User: The target is a bacterial DUF924 domain-containing protein.

Target sequence: MPKMPENDEVINFWFHEITPEHWFKKDDDFDALIKAKFDKTIAHAMAGRLDSWADSDAGCLALIIVLDQFTRNVYRDTPRAFAGDEMALALSLRCKERGYLDHPDANWRHFMLMPMMHSEDIHIQDASLPLFKELTTDRTHEFAVKHRDIVARFGRFPHRNAILGRPSTEEEIDFLKQPGSSF

Starting binder sequence: EPKEKLLEMIKGLSDEDLKQFLDFFDKSNGSKGAMFAQYLFMSDEDFKKFSPKVRALLDFIHDYFV

This is the structural model for those sequences.
Amino acid sequence: MPKMPENDEVINFWFHEITPEHWFKKDDDFDALIKAKFDKTIAHAMAGRLDSWADSDAGCLALIIVLDQFTRNVYRDTPRAFAGDEMALALSLRCKERGYLDHPDANWRHFMLMPMMHSEDIHIQDASLPLFKELTTDRTHEFAVKHRDIVARFGRFPHRNAILGRPSTEEEIDFLKQPGSSF
Amino acid sequence: EPKEKLLEMIKGLSDEDLKQFLDFFDKSNGSKGAMFAQYLFMSDEDFKKFSPKVRALLDFIHDYFV
Repeated sequence: MPKMPENDEVINFWFHEITPEHWFKKDDDFDALIKAKFDKTIAHAMAGRLDSWADSDAGCLALIIVLDQFTRNVYRDTPRAFAGDEMALALSLRCKERGYLDHPDANWRHFMLMPMMHSEDIHIQDASLPLFKELTTDRTHEFAVKHRDIVARFGRFPHRNAILGRPSTEEEIDFLKQPGSSF
Repeated sequence: EPKEKLLEMIKGLSDEDLKQFLDFFDKSNGSKGAMFAQYLFMSDEDFKKFSPKVRALLDFIHDYFV
């Protein structure tokens, strides 16, 4: 019988074993560390085998981190980096519906909400803005507004086009020349 | 051009404003990831302790260099 991963291992890693700078930088050694520690966990999450994690705030957040964050590290610059996004969004919405966003740790609330900021659905983007305003810093809310405005303008994130094999429009090409167009 | 604007904004800081900016920069150890994390996660109360010019500079850096 394969040993099932534990959600507290993910929480401990992301919030206690690494520093917040790792959340926002490209670092090949960090990507390799995540792959070495969590390759099996990502595979189980992507296969839907860890759904029971979503029965608690910590487990739901851990599953979001695996599907939304670890995939971006391990599968950087490939379409697979985004393959967990729909599952992560459903878990983010569960955090809202189950009251998990009442957690006192602002860093937890931030990552519970991140799948909404990553959505190419304008209705999800619009619904997220009051949550970011209430539950995160003003600067994180402004970052969410910038994401929403890109989706409102283009219906998608143009910086994903090359990775996903989506032809860019002329307007998107011009946008991609600007600083701050790629998150 | 964004680098020119950055230098112009830094040159426009008073000595007190420059100290605030340098303290933020030093806490980030020059790391883009640490600057981004500090900028996004610093409490709104602590962020408001920066002068308006320092806040505008930090916003600009986040928009163009992170």

Expert: All structures and binding effects discussed here are computed, not measured.

User: The first candidate has F41N, in the binder's third helix. What happens?

Expert: Predicted binding is sharply reduced. The binder's F41 nestles against target W23, F24, N107 and H110, whereas asparagine only grazes the site. It is probably too short and polar for this largely aromatic pocket. The starting design remains the parent sequence.

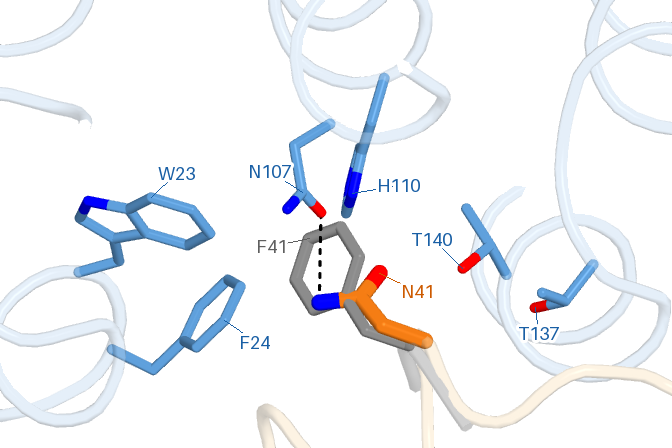
F41N beside target W23, F24, N107 and H110, with the old side chain gray, the new one orange and target residues blue. Only one of the repeated predictions is pictured each time, with dashes for its possible hydrogen bonds; the text counts only contacts that most of the models share.

User: What about F36V/F41Q, both in that helix?

Expert: This candidate underperforms in silico. At binder position 36, valine keeps the contact with target F24 but loses F143. Glutamine at 41 hydrogen-bonds to target H110 but gives up the pocket packing. Either loss of nonpolar contact could be responsible, and neither edit is kept.

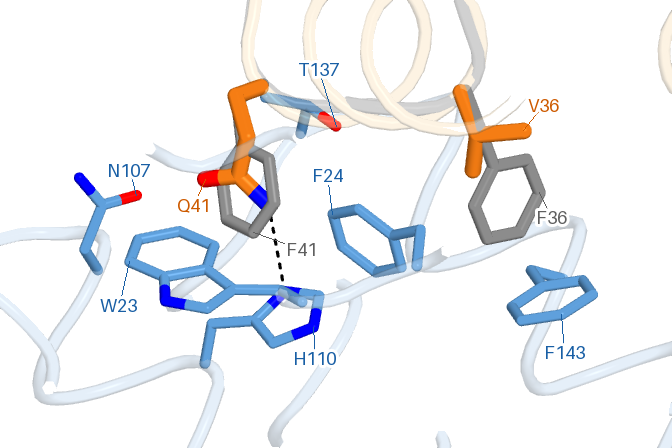
F36V/F41Q with target W23, F24, H110 and F143.

User: And D17E, in the second helix?

Expert: Predicted binding is essentially unchanged. Neither side chain makes lasting contact with the target, and the charge is the same, so the parent sequence stays.

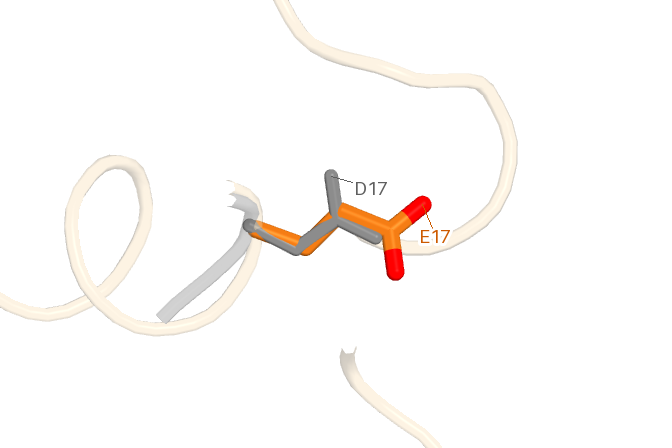
D17E, with no target residue near enough to draw.

User: How does F25L/F41M fare?

Expert: It comes out ahead in the prediction and becomes the parent sequence. Binder position 25, in the second helix, stays clear of the target with either residue. Flexible, nonpolar M41 meets target W23, F24, N107 and H110, just as phenylalanine does. The contacts don't explain the gain, and neither edit can take sole credit.

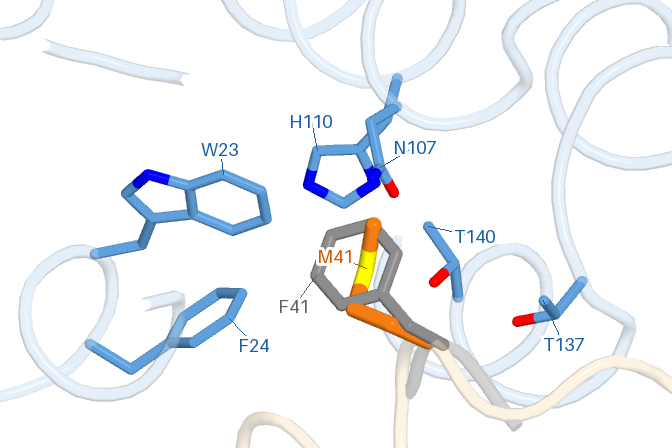
F41M among target W23, F24, N107 and H110.

User: Next is A34I/L40V, in the third helix.

Expert: The predicted effect is strongly negative, so both edits are dropped. Isoleucine at 34 makes fuller contact with target E21. Valine at 40 keeps the backbone hydrogen bonds to target T137 and T140 and the contact with F24, but no longer reaches R139. Binder H62 also loses target F143. Leucine's extra reach may matter, though the bulkier I34 could share the blame.

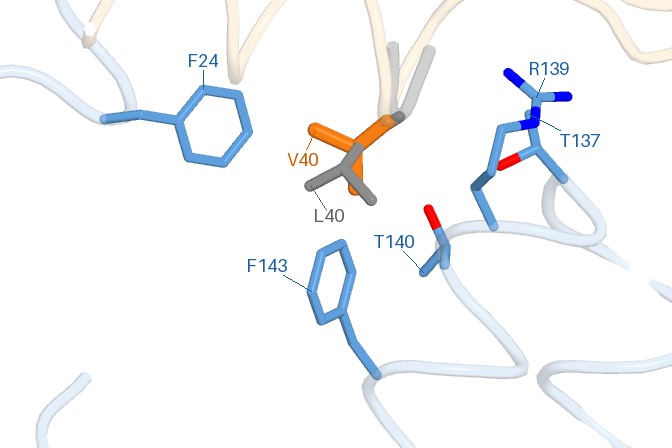
L40V with target F24, T137, R139, T140 and F143.

User: What does F36K do?

Expert: Predicted binding is improved, and K36 joins the parent sequence. In the preceding parent sequence, F36 rests against only target F24. Lysine lies along both F24 and F143 and hydrogen-bonds to the backbone of target F183. Its long hydrocarbon stem and polar tip plausibly suit aromatic rings with an exposed backbone nearby.

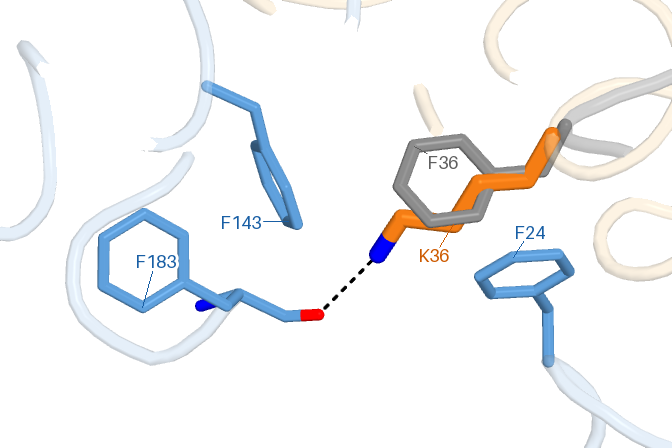
F36K with target F24, F143 and F183.

User: And G33D/M41Y, also in the third helix?

Expert: That candidate falls far behind in the prediction and is set aside. Aspartate at 33 presses against target E21, which glycine only brushes, bringing two acids together. Tyrosine at 41 retains target W23 and F24 and hydrogen-bonds to H110, but loses N107. Binder S43 gains a backbone hydrogen bond to target R139. Charge repulsion or a poorly accommodated hydroxyl could outweigh the new bonds.

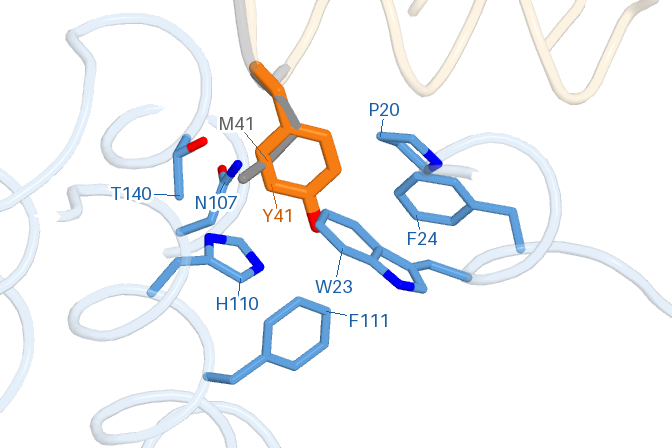
M41Y amid target W23, F24, N107, H110 and F111.

User: What about M42Y/F47Q, in the loop after that helix and in the fourth helix?

Expert: Predicted binding is greatly reduced, and the parent sequence stands. Binder position 42 loses its backbone hydrogen bond to target R139, with tyrosine merely skimming T137. Q47 hardly meets R139, which F47 lies against. R139 also loses its backbone hydrogen bond with binder Y39 and its salt bridge with D44, instead pairing with binder D59 and nearing the positive R55. The pair appears to disrupt the cradle around this arginine.

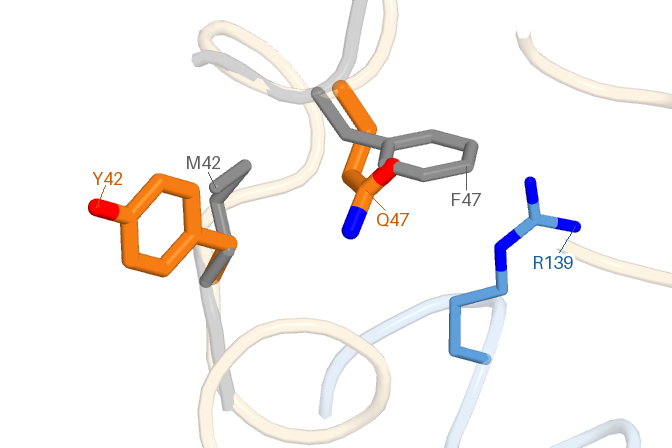
M42Y/F47Q around target R139.

User: How about K36E/D44N?

Expert: Predicted binding holds about level, so neither edit is adopted. E36 keeps target F24 but loses F143 and F183. In the fourth helix, N44 preserves the contacts with target T137 and D138, trading the R139 salt bridge for hydrogen bonds to D138 and R139. It also removes a negative charge beside D138. That relief might offset the losses at 36, or both effects might be small.

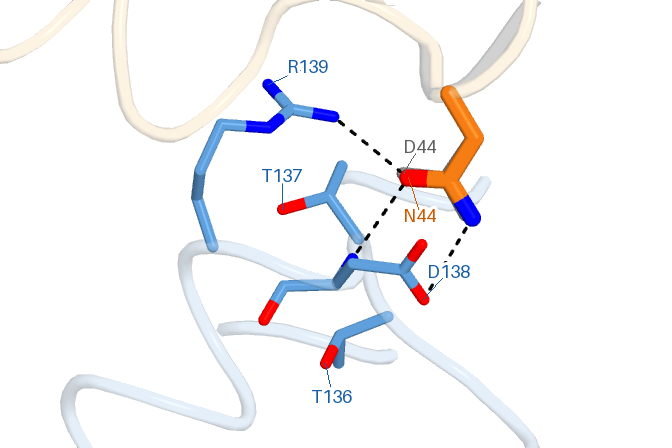
D44N with target T136, T137, D138 and R139.

User: And F47M by itself?

Expert: The predicted effect is neutral, and F47 stays. Methionine lies against target R139 as phenylalanine does, suggesting that a ring is not essential. Binder R55 gains a salt bridge with target D138 but also settles against the like-charged R139.

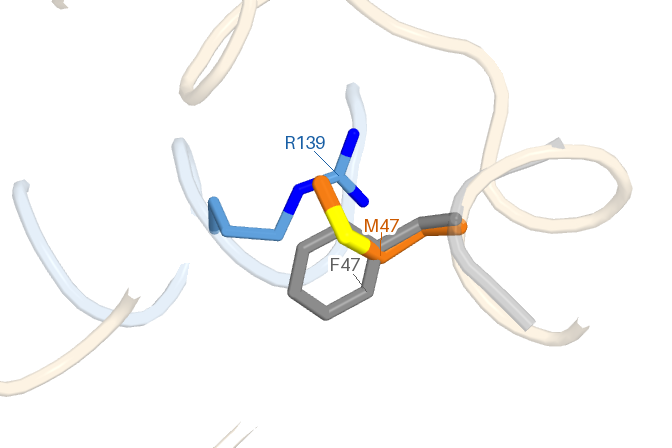
F47M beside target R139.

User: What happens with G33A/A34G?

Expert: It outperforms in silico and becomes the parent sequence. A33 sits snugly against target E21, F24 and K25, which glycine only skims. G34 largely gives up alanine's contact with E21, while binder N29, in the preceding loop, gains a hydrogen bond to it. Shifting a methyl group along the helix may improve the fit, although the two edits can't be judged separately.

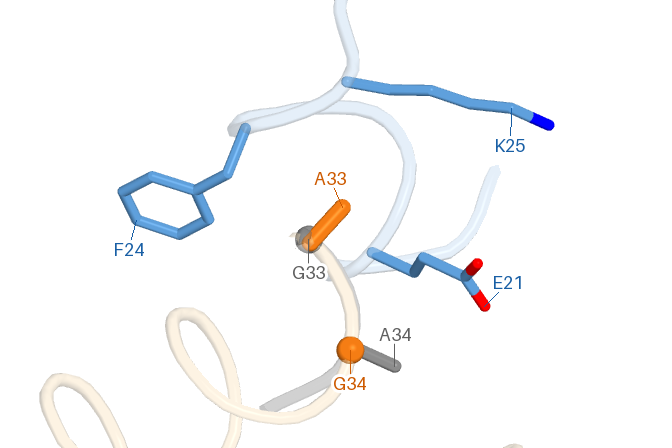
G33A/A34G with target E21, F24 and K25.

User: What about A33L?

Expert: The prediction puts it far behind, so alanine is retained. Leucine touches target F24 and K25 but loses E21. Binder K36 also loses target F143, and M41 loses F24 and N107. The larger side chain probably pushes the helix out of position.

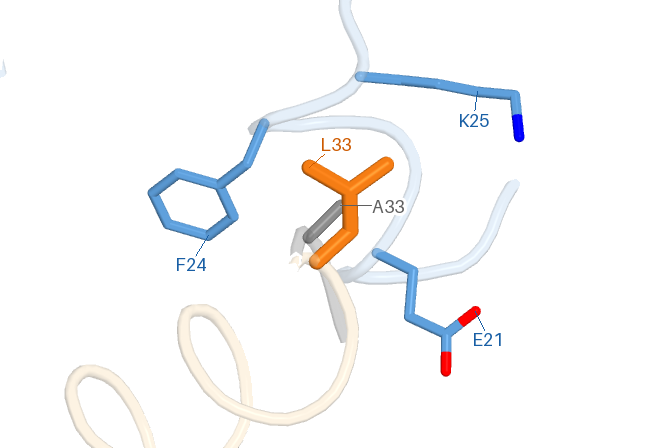
A33L with target E21, F24 and K25.

User: Next comes F47D/H62W, in the fourth and fifth helices.

Expert: Predicted binding is reduced, and the parent sequence is kept. D47 replaces packing against target R139 with a salt bridge, and W62 meets target F143 as histidine does. R139 also pairs with binder D59, nears R55, and swaps its backbone hydrogen bond with Y39 for a side-chain one. Meanwhile, binder K36 loses F143 and M41 loses N107. The new salt bridges seem not to repay these disturbances, which either edit could cause.

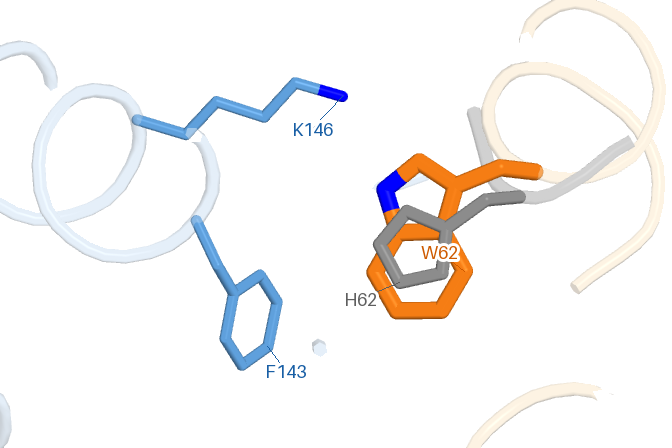
H62W near target F143 and K146.

User: And D44A/D63Y, in those same helices?

Expert: It underperforms badly in silico and is discarded. A44 loses the contacts with target T137 and D138, including the hydrogen bond to the D138 backbone, along with the R139 salt bridge. Y63 exchanges a salt bridge with target K146 for a backbone hydrogen bond, and binder Y64 loses target P179. Polar anchoring weakens at both sites, so either could drive the drop.

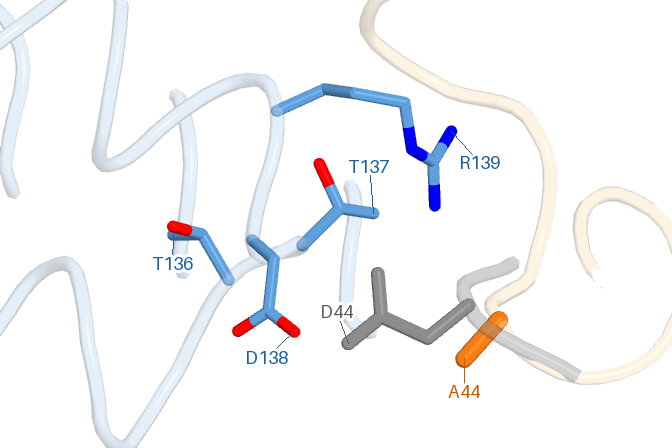
D44A with target T136, T137, D138 and R139.

User: How does D63E compare?

Expert: It comes out about even in the prediction, and D63 stays. Glutamate preserves the salt bridge with target K146, so either acid's length appears acceptable.

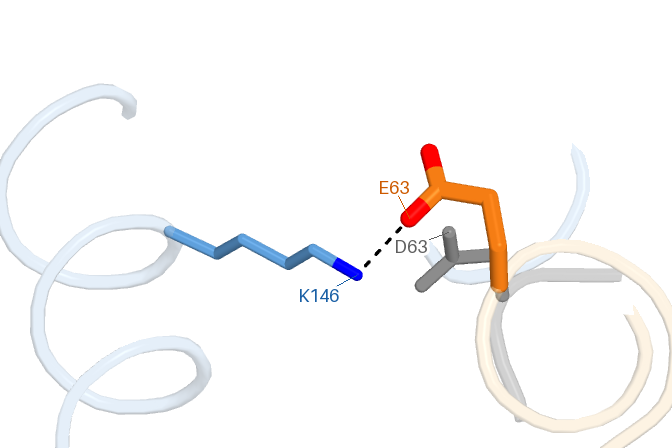
D63E beside target K146.

User: What does A33M do?

Expert: The predicted effect is negative, though milder than with leucine, and A33 remains. Methionine keeps target F24 and K25 but loses E21, and binder Y64 loses target P179. Its flexibility may ease the crowding without removing it.

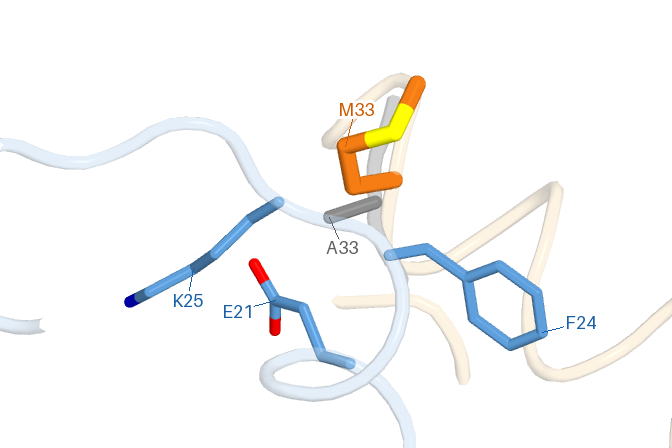
A33M with target E21, F24 and K25.

User: And K27E/M41F?

Expert: Predicted binding is about unchanged, so the parent sequence stands. Binder position 27, in the second helix, has no persistent target contact with either charge. F41 meets the same pocket residues as methionine, plus target F111. The two side chains look comparable here, which cautions against crediting the earlier F25L/F41M gain to methionine alone.

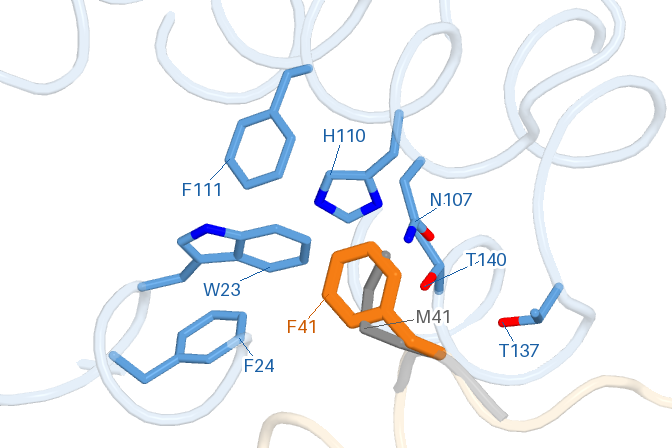
M41F among target W23, F24, N107, H110 and F111.

User: Which design is best overall, and what does this target want from a binder?

Expert: The best carries F25L/G33A/A34G/F36K/F41M. It comes out far ahead of the start in the prediction, and its interface is modelled with confidence.

Final sequence: EPKEKLLEMIKGLSDEDLKQFLDFLDKSNGSKAGMKAQYLMMSDEDFKKFSPKVRALLDFIHDYFV

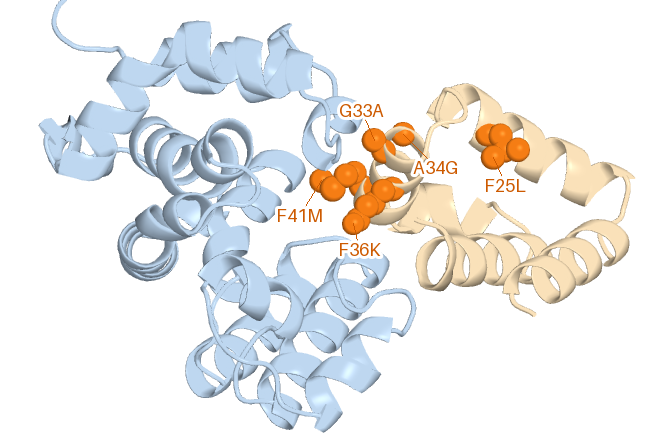
The final complex, with the target pale blue, the binder pale orange and side chains that differ from the start as orange spheres.

The predictions favor a binder helix fitted closely around target F24. Binder position 41 needs a sizable nonpolar side chain, methionine or phenylalanine, for the pocket of target W23, F24, N107 and H110. Leucine at 40 spans target F24, R139 and F143, and lysine at 36 reaches F143 and the F183 backbone. Near target E21, small residues do best, with alanine at 33 paired with glycine at 34.

Around target R139, the predictions favor backbone hydrogen bonds from binder positions 39 and 42, phenylalanine or methionine at 47, and a hydrogen-bonding residue at 44, either aspartate or possibly asparagine. Either acid at 63 suits target K146.

The clearest things to avoid are bulk at 33 and a short polar side chain at 41. Evidence from paired edits also argues against an acid at 33, glutamine or tyrosine at 41, shortening 40, polar residues at 47, and removing the polar anchors at 44 and 63. In these predictions, a new hydrogen bond or salt bridge does not make up for a poorer fit.